# Side-chain swaps in a minibinder against a Rieske protein

The target was a Rieske domain-containing protein from Nitrososphaerota.

Target sequence: MSEFVKVAQKQETPIGTMKEVKYNEESVCLANIGGKYYAIGNICTHEGGPLAEGTLQGFEVECPWHNARFDMRTGEVLSPPAEKPVPAYEVMVKEDGIFIRKIK

Starting binder sequence: QFRFSPRVRAVQQQFNAKQDEYQAFKREAERRAAARGGGAPPSPEDARRLAEMWQGMLQFFQQNLATFEEVYREFYRQRAERRRQQGLPPAQ

Folding the sequences together gives this model.
């Protein structure tokens, strides 16, 4: 069972934005979509592009390197050139911050 | 936010259109499968179409690889210029 880890303060990720956060040693893309937070692995499975530096449209994040797309809700790959998903994280919002844990 | 030539933008738009078509069809296929019972896989016809659309996107990407490499290089060029104008690496 993965533990929740604090990764950000609420104000660090305004609505409609993404940022890279760390879950232990793992790079994670945290997005605020309409006031709800979603978290997936930050490393594009095509060639390692940083998803948090890409483009967010709805629930789709587009990698800035080669335009692969992933679903912020599930980590599922939505287009080539990526072909494998990224991990998804469960998000818990508390008064003292944003916490995530890896989904089994 | 990033600026690209009209030719590059046209290729990106064509790829984005294929991506959008795939996602729309996938959502419909998932809805049809759910109507047959939770956890049901897509019909053989829907699965075949999804595979065809995926291969079409991959072929388009490969046939336009030079354009997508230009997108990648320009992303870093513009990001580096933005950081320099903000004084981030040396003066900050």
């Amino acid at each position: 069972m993965s533990e929740f880890v604090k990764v950000a303060q609420k104000q660090e990720t305004p609505i409609g934005t993404m940022k890279e956060v760390k879950y232990n040693e793992e790079s994670v893309c945290l997005a605020n979509i309409g006031g709800k937070y979603y978290a997936i692995g930050n490393i594009c499975t095509h060639e390692g592009g940083p998803l948090a530096e890409g483009t967010l449209q709805g629930f789709e994040v587009e990698c800035p390197w080669h335009n692969a797309r992933f679903d912020m809700r599930t980590g599922e790959v939505l287009s080539p050139p990526a072909e494998k998903p990224v991990p998804a994280y469960e998000v818990m919002v508390k008064e003292d911050g944003i916490f995530i844990r890896k989904i089994k | 936010q990033f600026r690209f030539s009209p030719r590059v933008r046209a290729v990106q738009q064509q790829f984005n259109a294929k991506q959008d078509e795939y996602q729309a069809f996938k959502r419909e296929a998932e809805r049809r499968a759910a109507a047959r019972g939770g956890g049901a896989p897509p019909s053989p016809e829907d699965a075949r179409r999804l595979a065809e659309m995926w291969q079409g996107m991959l072929q388009f990407f490969q046939q336009n690889l030079a354009t997508f490499e230009e997108v990648y290089r320009e992303f870093y060029r513009q990001r580096a210029e933005r950081r320099r104008q903000q004084g981030l690496p040396p003066a900050q």

All structures and binding effects described here were computed, and none was measured.

## Step 1: Y22W

The swap Y22W, in the binder's first helix, ranked far lower than the starting design. Y22 had only grazed target L78, and with tryptophan in its place the binder could not be positioned reliably on the target. The larger ring may have been hard to accommodate, although so light a contact does not explain so large an effect. Tyrosine was kept.

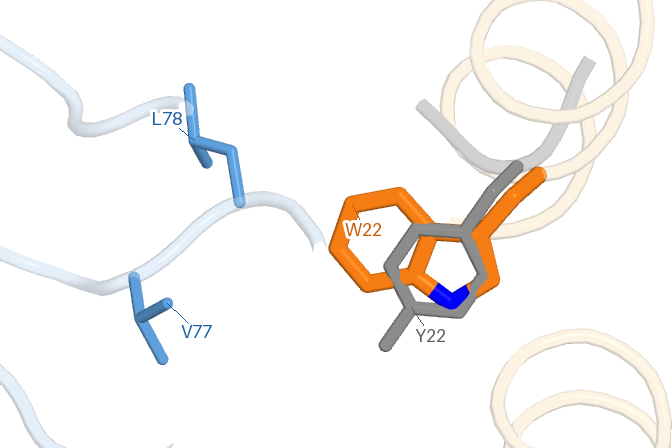
Y22W overlaid on the earlier design's pose, with the old side chain in gray, the new one in orange and target V77 and L78 in blue. Only one of the repeated predictions is pictured each time, with dashes for its possible hydrogen bonds; the text follows the consensus of the predictions, so the two can differ.

## Step 2: L58P and F75Y

Together, L58P and F75Y in the second helix were predicted to impair binding severely. Binder L58 had rested against target P80, and F75 against target E53 and P64, but the variant had no dependable binding mode. Proline lacks the backbone NH needed for helical hydrogen bonding, which makes it a plausible cause, though the hydroxyl added at position 75 could also have contributed. Both swaps were dropped.

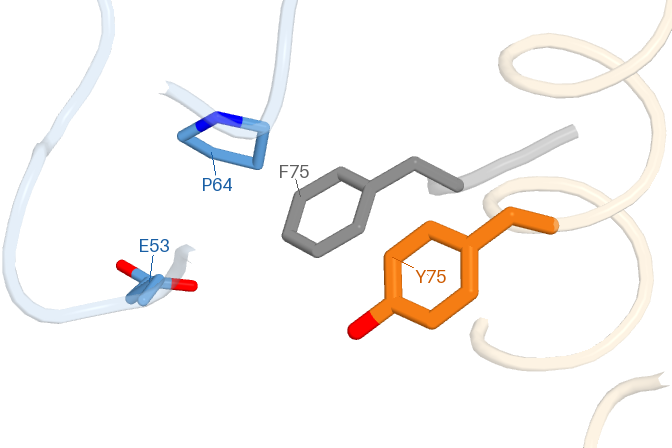
F75Y overlaid on the earlier pose, beside target E53 and P64.

## Step 3: Q12S

Q12S, in the first helix, was expected to reduce affinity sharply. The glutamine had made only marginal contact with target N67, yet shortening it to serine left the binder's placement uncertain. The contacts offer little explanation, and the starting sequence remained the best design so far.

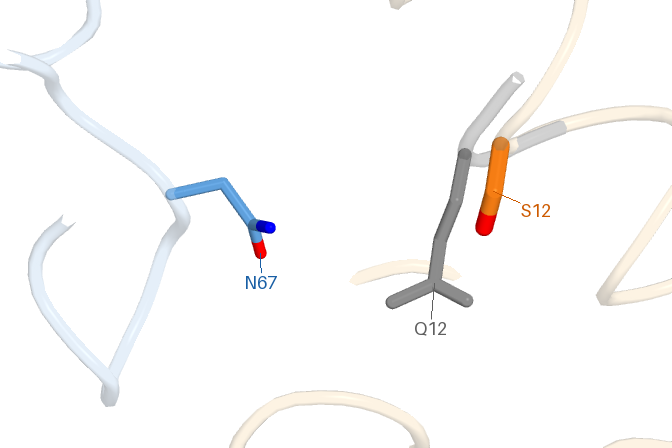
Q12S superimposed on the earlier pose, near target N67.

## Step 4: L58I

The swap L58I was predicted to be harmless, ranking about level with the start. Isoleucine lay against target P80 as leucine had, and elsewhere binder Y72 picked up a contact with target H66. The two isomers apparently covered the proline ring similarly well. With no advantage, the swap was not carried forward.

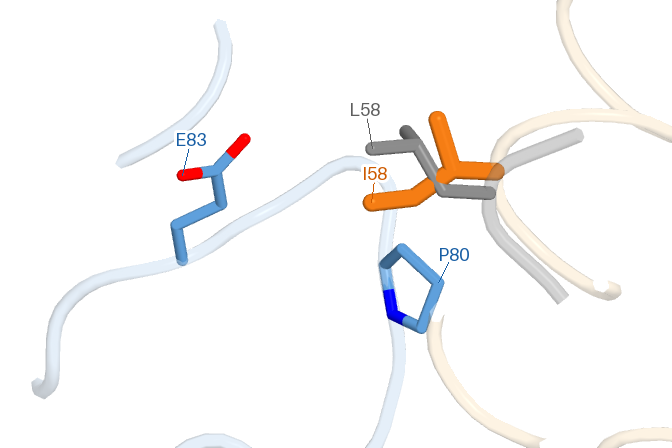
L58I with target P80 and E83.

## Step 5: F15L and F68L

A variant combining F15L and F68L ranked far lower and was set aside. The binder's phenylalanines, one from each helix, had both leaned on target N67, and with leucines there was no trustworthy model of the complex. Leucine is hydrophobic but lacks the broad, flat face of an aromatic ring, so poorer coverage of this target loop is a reasonable inference. The share due to each swap could not be separated.

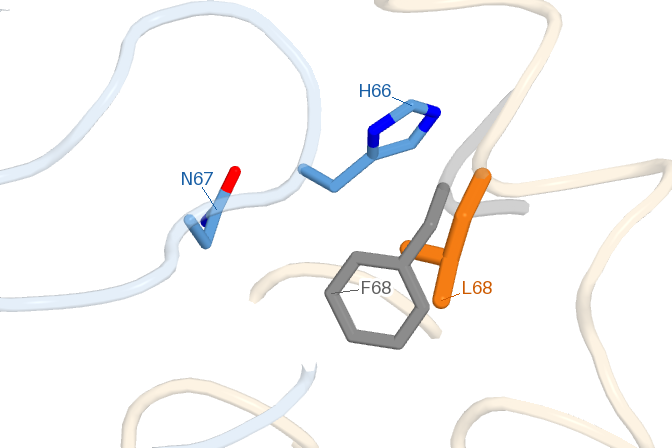
F68L with target H66 and N67.

## Step 6: Q23L

Q23L, in the first helix, was predicted to improve binding. Glutamine had both touched target L78 and formed a hydrogen bond to its backbone. Leucine gave up that bond but preserved the packing, while binder Y72 gained contact with target H66. An exposed hydrogen bond competes with water and often contributes little, so a nonpolar partner for target L78 may have been worth more. This variant became the best design so far.

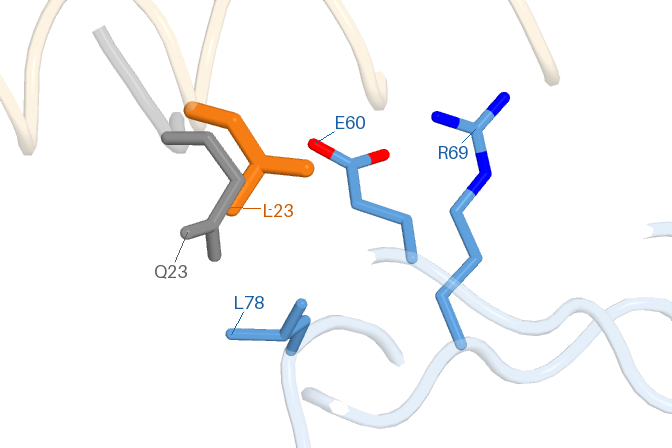
Q23L among target E60, R69 and L78.

## Step 7: Q12L

Adding Q12L was predicted to be very harmful. As with serine, replacing the glutamine that brushed target N67 left no well-defined complex. Since a small polar residue and a larger nonpolar one both fared badly, something particular to glutamine's length and amide may have mattered, but its faint contact did not reveal what. Binder Q12 stayed.

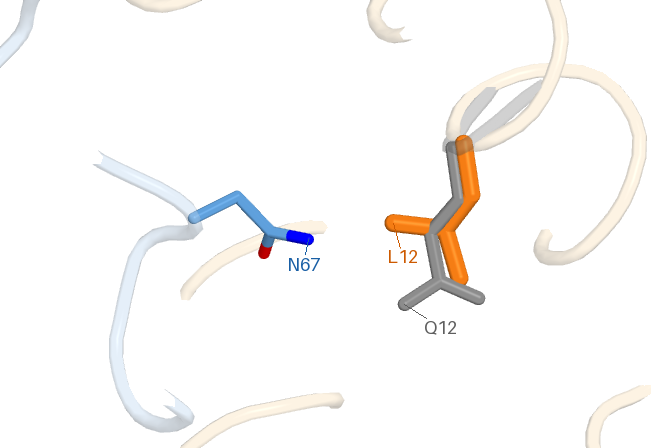
Q12L overlaid on the earlier pose, next to target N67.

## Step 8: V71Q

With V71Q in the second helix, the binder ranked far higher than the best design so far. Valine had scarcely reached target P64, W65 and N67. The longer glutamine formed hydrogen bonds to the backbone of P64 and W65, and also to N67. Nearby, binder F61 gained contact with target H46 and binder F68 with target H66, while binder Y72 lost its contact with that histidine.

Loops often expose backbone groups that valine cannot satisfy. Glutamine's amide can both donate and accept hydrogen bonds, and it probably anchored the helix to this loop. V71Q was carried forward with Q23L.

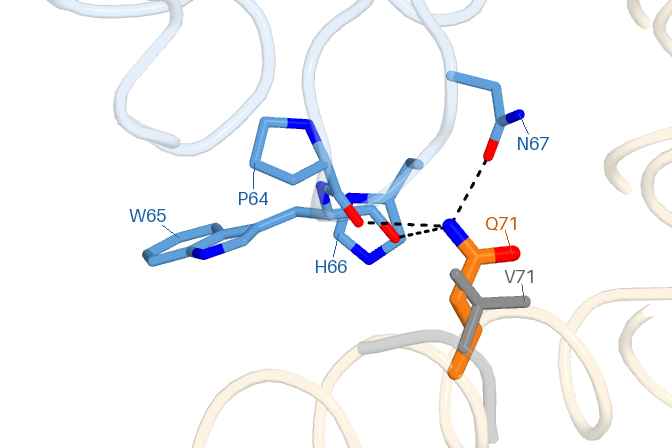
V71Q beside target P64, W65, H66 and N67.

## Step 9: F15I and L23D

The first-helix swaps F15I and L23D were expected to reduce affinity greatly. Binder F15 had lain against target N67 and binder L23 against target L78, whereas the variant found no convincing position. Aspartate would put a negative charge beside a hydrophobic side chain and near target E60, and isoleucine would remove an aromatic face. Either or both could have been responsible, and neither was retained.

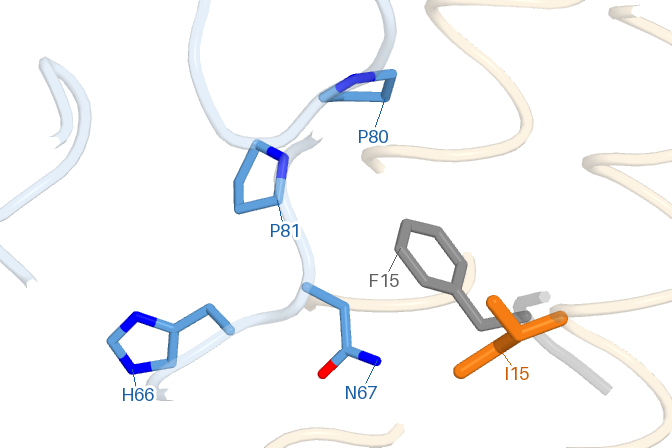
F15I superimposed on the earlier pose, with target H66, N67, P80 and P81.

## Step 10: K26I and F61R

Pairing K26I in the first helix with F61R in the second gave a much lower rank. Binder K26 had formed a salt bridge with target E76, and F61 had nestled against target H46, H66 and P81. After the swaps, the complex could not be modelled with confidence. Losing the charge pair may have hurt, as may pushing a charged arginine among those rings, but this step did not distinguish the two. The best design so far was unchanged.

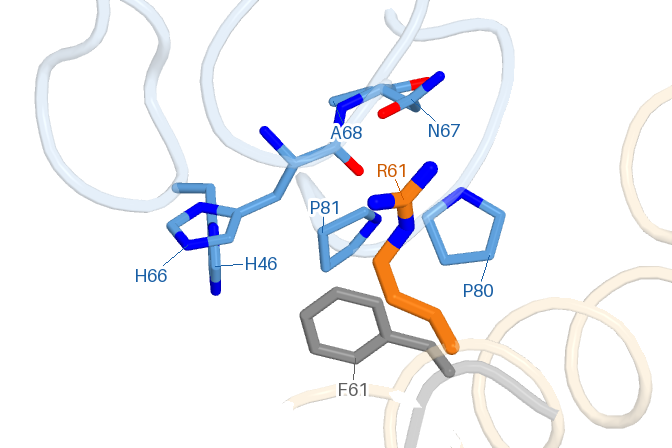
F61R overlaid on the earlier pose, among target residues including H46, H66 and P81.

## Step 11: Y72F

Y72F, in the second helix, left the ranking essentially unchanged. Phenylalanine sat against target W65 just as tyrosine had, suggesting that the hydroxyl added little to this contact. The swap was not adopted.

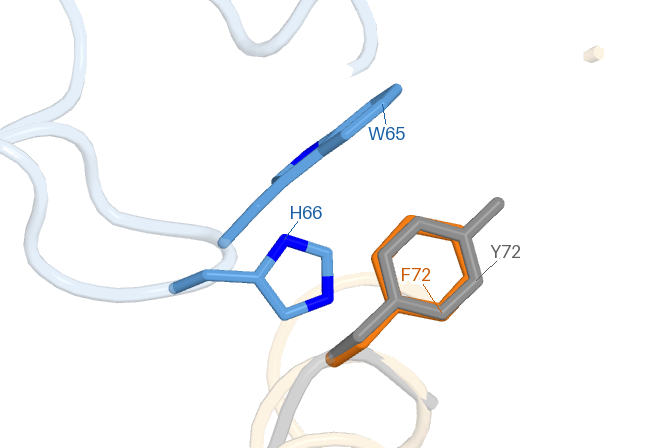
Y72F with target W65 and H66.

## Step 12: F15D

On its own, F15D was predicted to impair binding. Aspartate replaced the ring's packing against target N67 with a hydrogen bond, and binder W54 lost contact with target V77. The new bond probably did not repay the loss of nonpolar surface and the cost of drawing a charge out of water. The decline was smaller than for the paired swaps involving position 15, although those used different replacements and cannot be apportioned from this result. Binder F15 was kept.

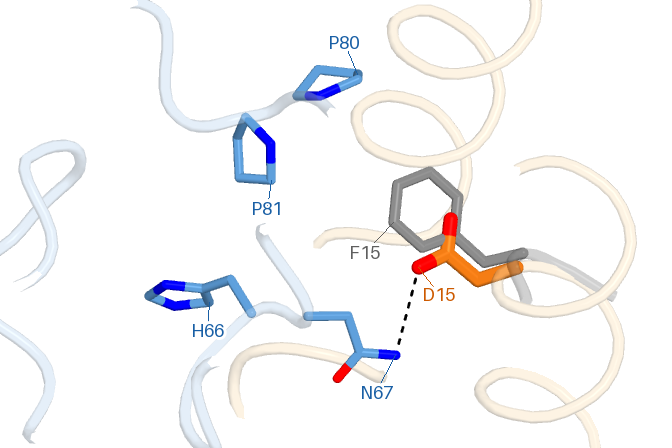
F15D with target H66, N67, P80 and P81.

## Step 13: M57E

The second-helix swap M57E ranked far lower and was discarded. Methionine had joined binder W54 and L58 around target P80, and the glutamate variant had no reliable docked arrangement. The two side chains have similar reach, so the likely difficulty was a carboxylate in a nonpolar cluster, facing a proline that could offer it no hydrogen bond.

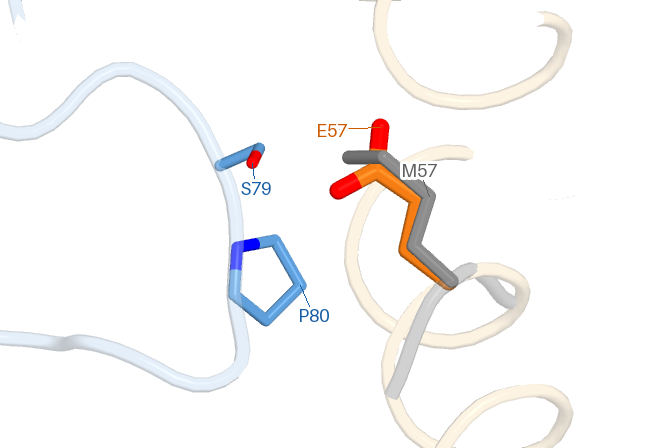
M57E superimposed on the earlier pose, near target S79 and P80.

## Step 14: Y72K and Y76L

Y72K and Y76L, one turn apart on the second helix, were together expected to enhance affinity. Both tyrosines had pressed against target W65, and both replacements maintained that contact. Binder K72 also formed a salt bridge with target E47.

Lysine can lay its hydrocarbon stem along an aromatic ring while its charged tip reaches an acid. That dual role could explain the gain, but leucine might also have fitted target W65 better, so the credit belongs to the pair. Both swaps joined the best design so far.

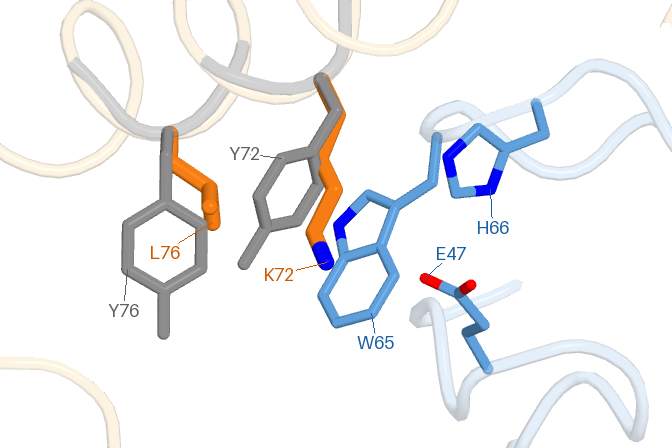
Y72K and Y76L with target E47, W65 and H66.

## Step 15: R27Y

R27Y, in the first helix, was predicted to be neither helpful nor harmful. The arginine's salt bridge with target E60 gave way to a hydrogen bond from tyrosine to the same residue. Either one interaction compensated for the other or neither contributed much. Arginine remained in place.

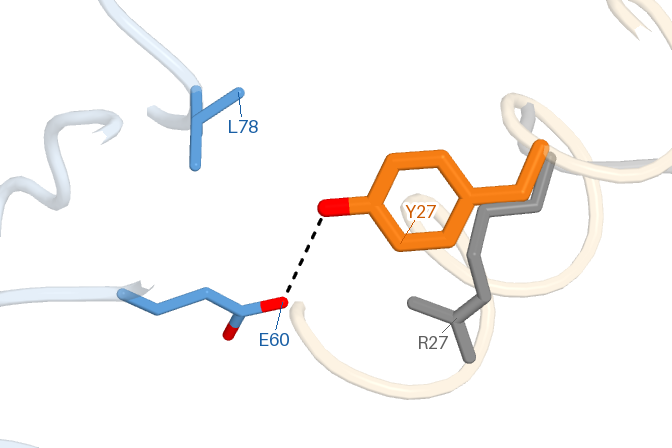
R27Y with target E60 and L78.

## Step 16: R27A

The R27A variant ranked about the same as the best design so far. Alanine lost the salt bridge to target E60 and made no persistent contact of its own. This favored the second reading of the previous step: the interaction was worth little, as is common for charge pairs exposed to water. The swap was not carried forward.

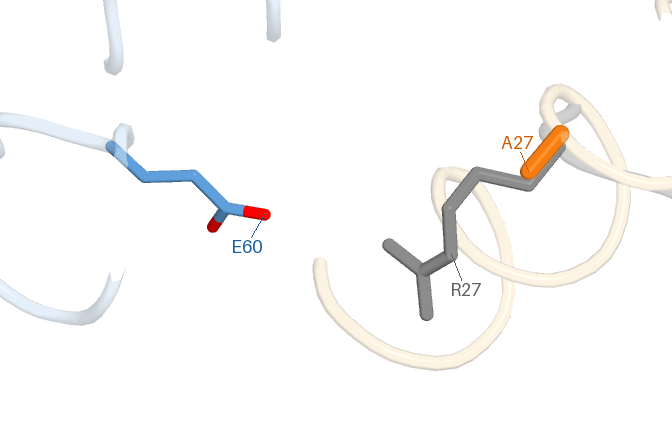
R27A near target E60.

## Step 17: F75V

F75V was expected to leave affinity roughly as it was. In the best design so far, binder F75 spanned target P50, E53, P64 and W65. Valine reached only P64 and W65, while binder F2 gained contact with target P64. The remaining contacts may have been the useful ones, or F2 may have made up the difference. Phenylalanine was retained.

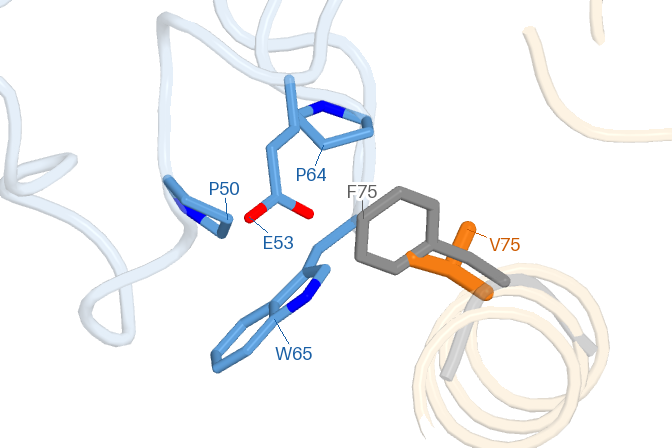
F75V with target P50, E53, P64 and W65.

## The final design

The best design overall was that of step 14, carrying Q23L, V71Q, Y72K and Y76L. It ranked far higher than the start, and its interface was predicted with confidence.

Final binder sequence: QFRFSPRVRAVQQQFNAKQDEYLAFKREAERRAAARGGGAPPSPEDARRLAEMWQGMLQFFQQNLATFEEQKREFLRQRAERRRQQGLPPAQ

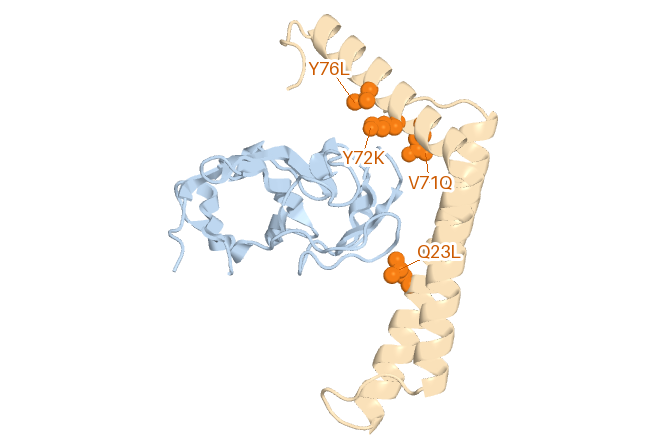
The whole final complex, with the target in pale blue, the binder in pale orange and side chains that differ from the start as orange spheres.

## What this target wants from a binder

The predictions favored two helices presenting a mixture of nonpolar surfaces and well-placed polar groups to a site made mostly of loops. The largest gain came from glutamine at binder position 71, which hydrogen-bonded to the target's P64 to N67 segment. Around it, binder F15, F61 and F68 supplied aromatic packing across target H46, H66, N67 and P81, although only F15 was tested alone. Beside target W65, binder K72 and L76 were favored as a pair, with the lysine also reaching target E47.

Along the target's V77 to P80 stretch, the predictions favored nonpolar binder side chains: leucine at 23, methionine at 57, and leucine or isoleucine at 58. Binder W54 covered the same stretch, and binder Q19 and D20 made polar contacts with target R69, but none of these three was varied. Binder position 27 was tolerant, and position 75 accepted a smaller hydrophobic residue.

The predictions argued against acidic residues at binder positions 15 and 57 and, less certainly because they came in pairs of swaps, against aspartate at 23, proline at 58 and arginine at 61. They also favored leaving binder Q12 and Y22 alone, since every replacement tried there ranked far lower despite how lightly those residues touched the target.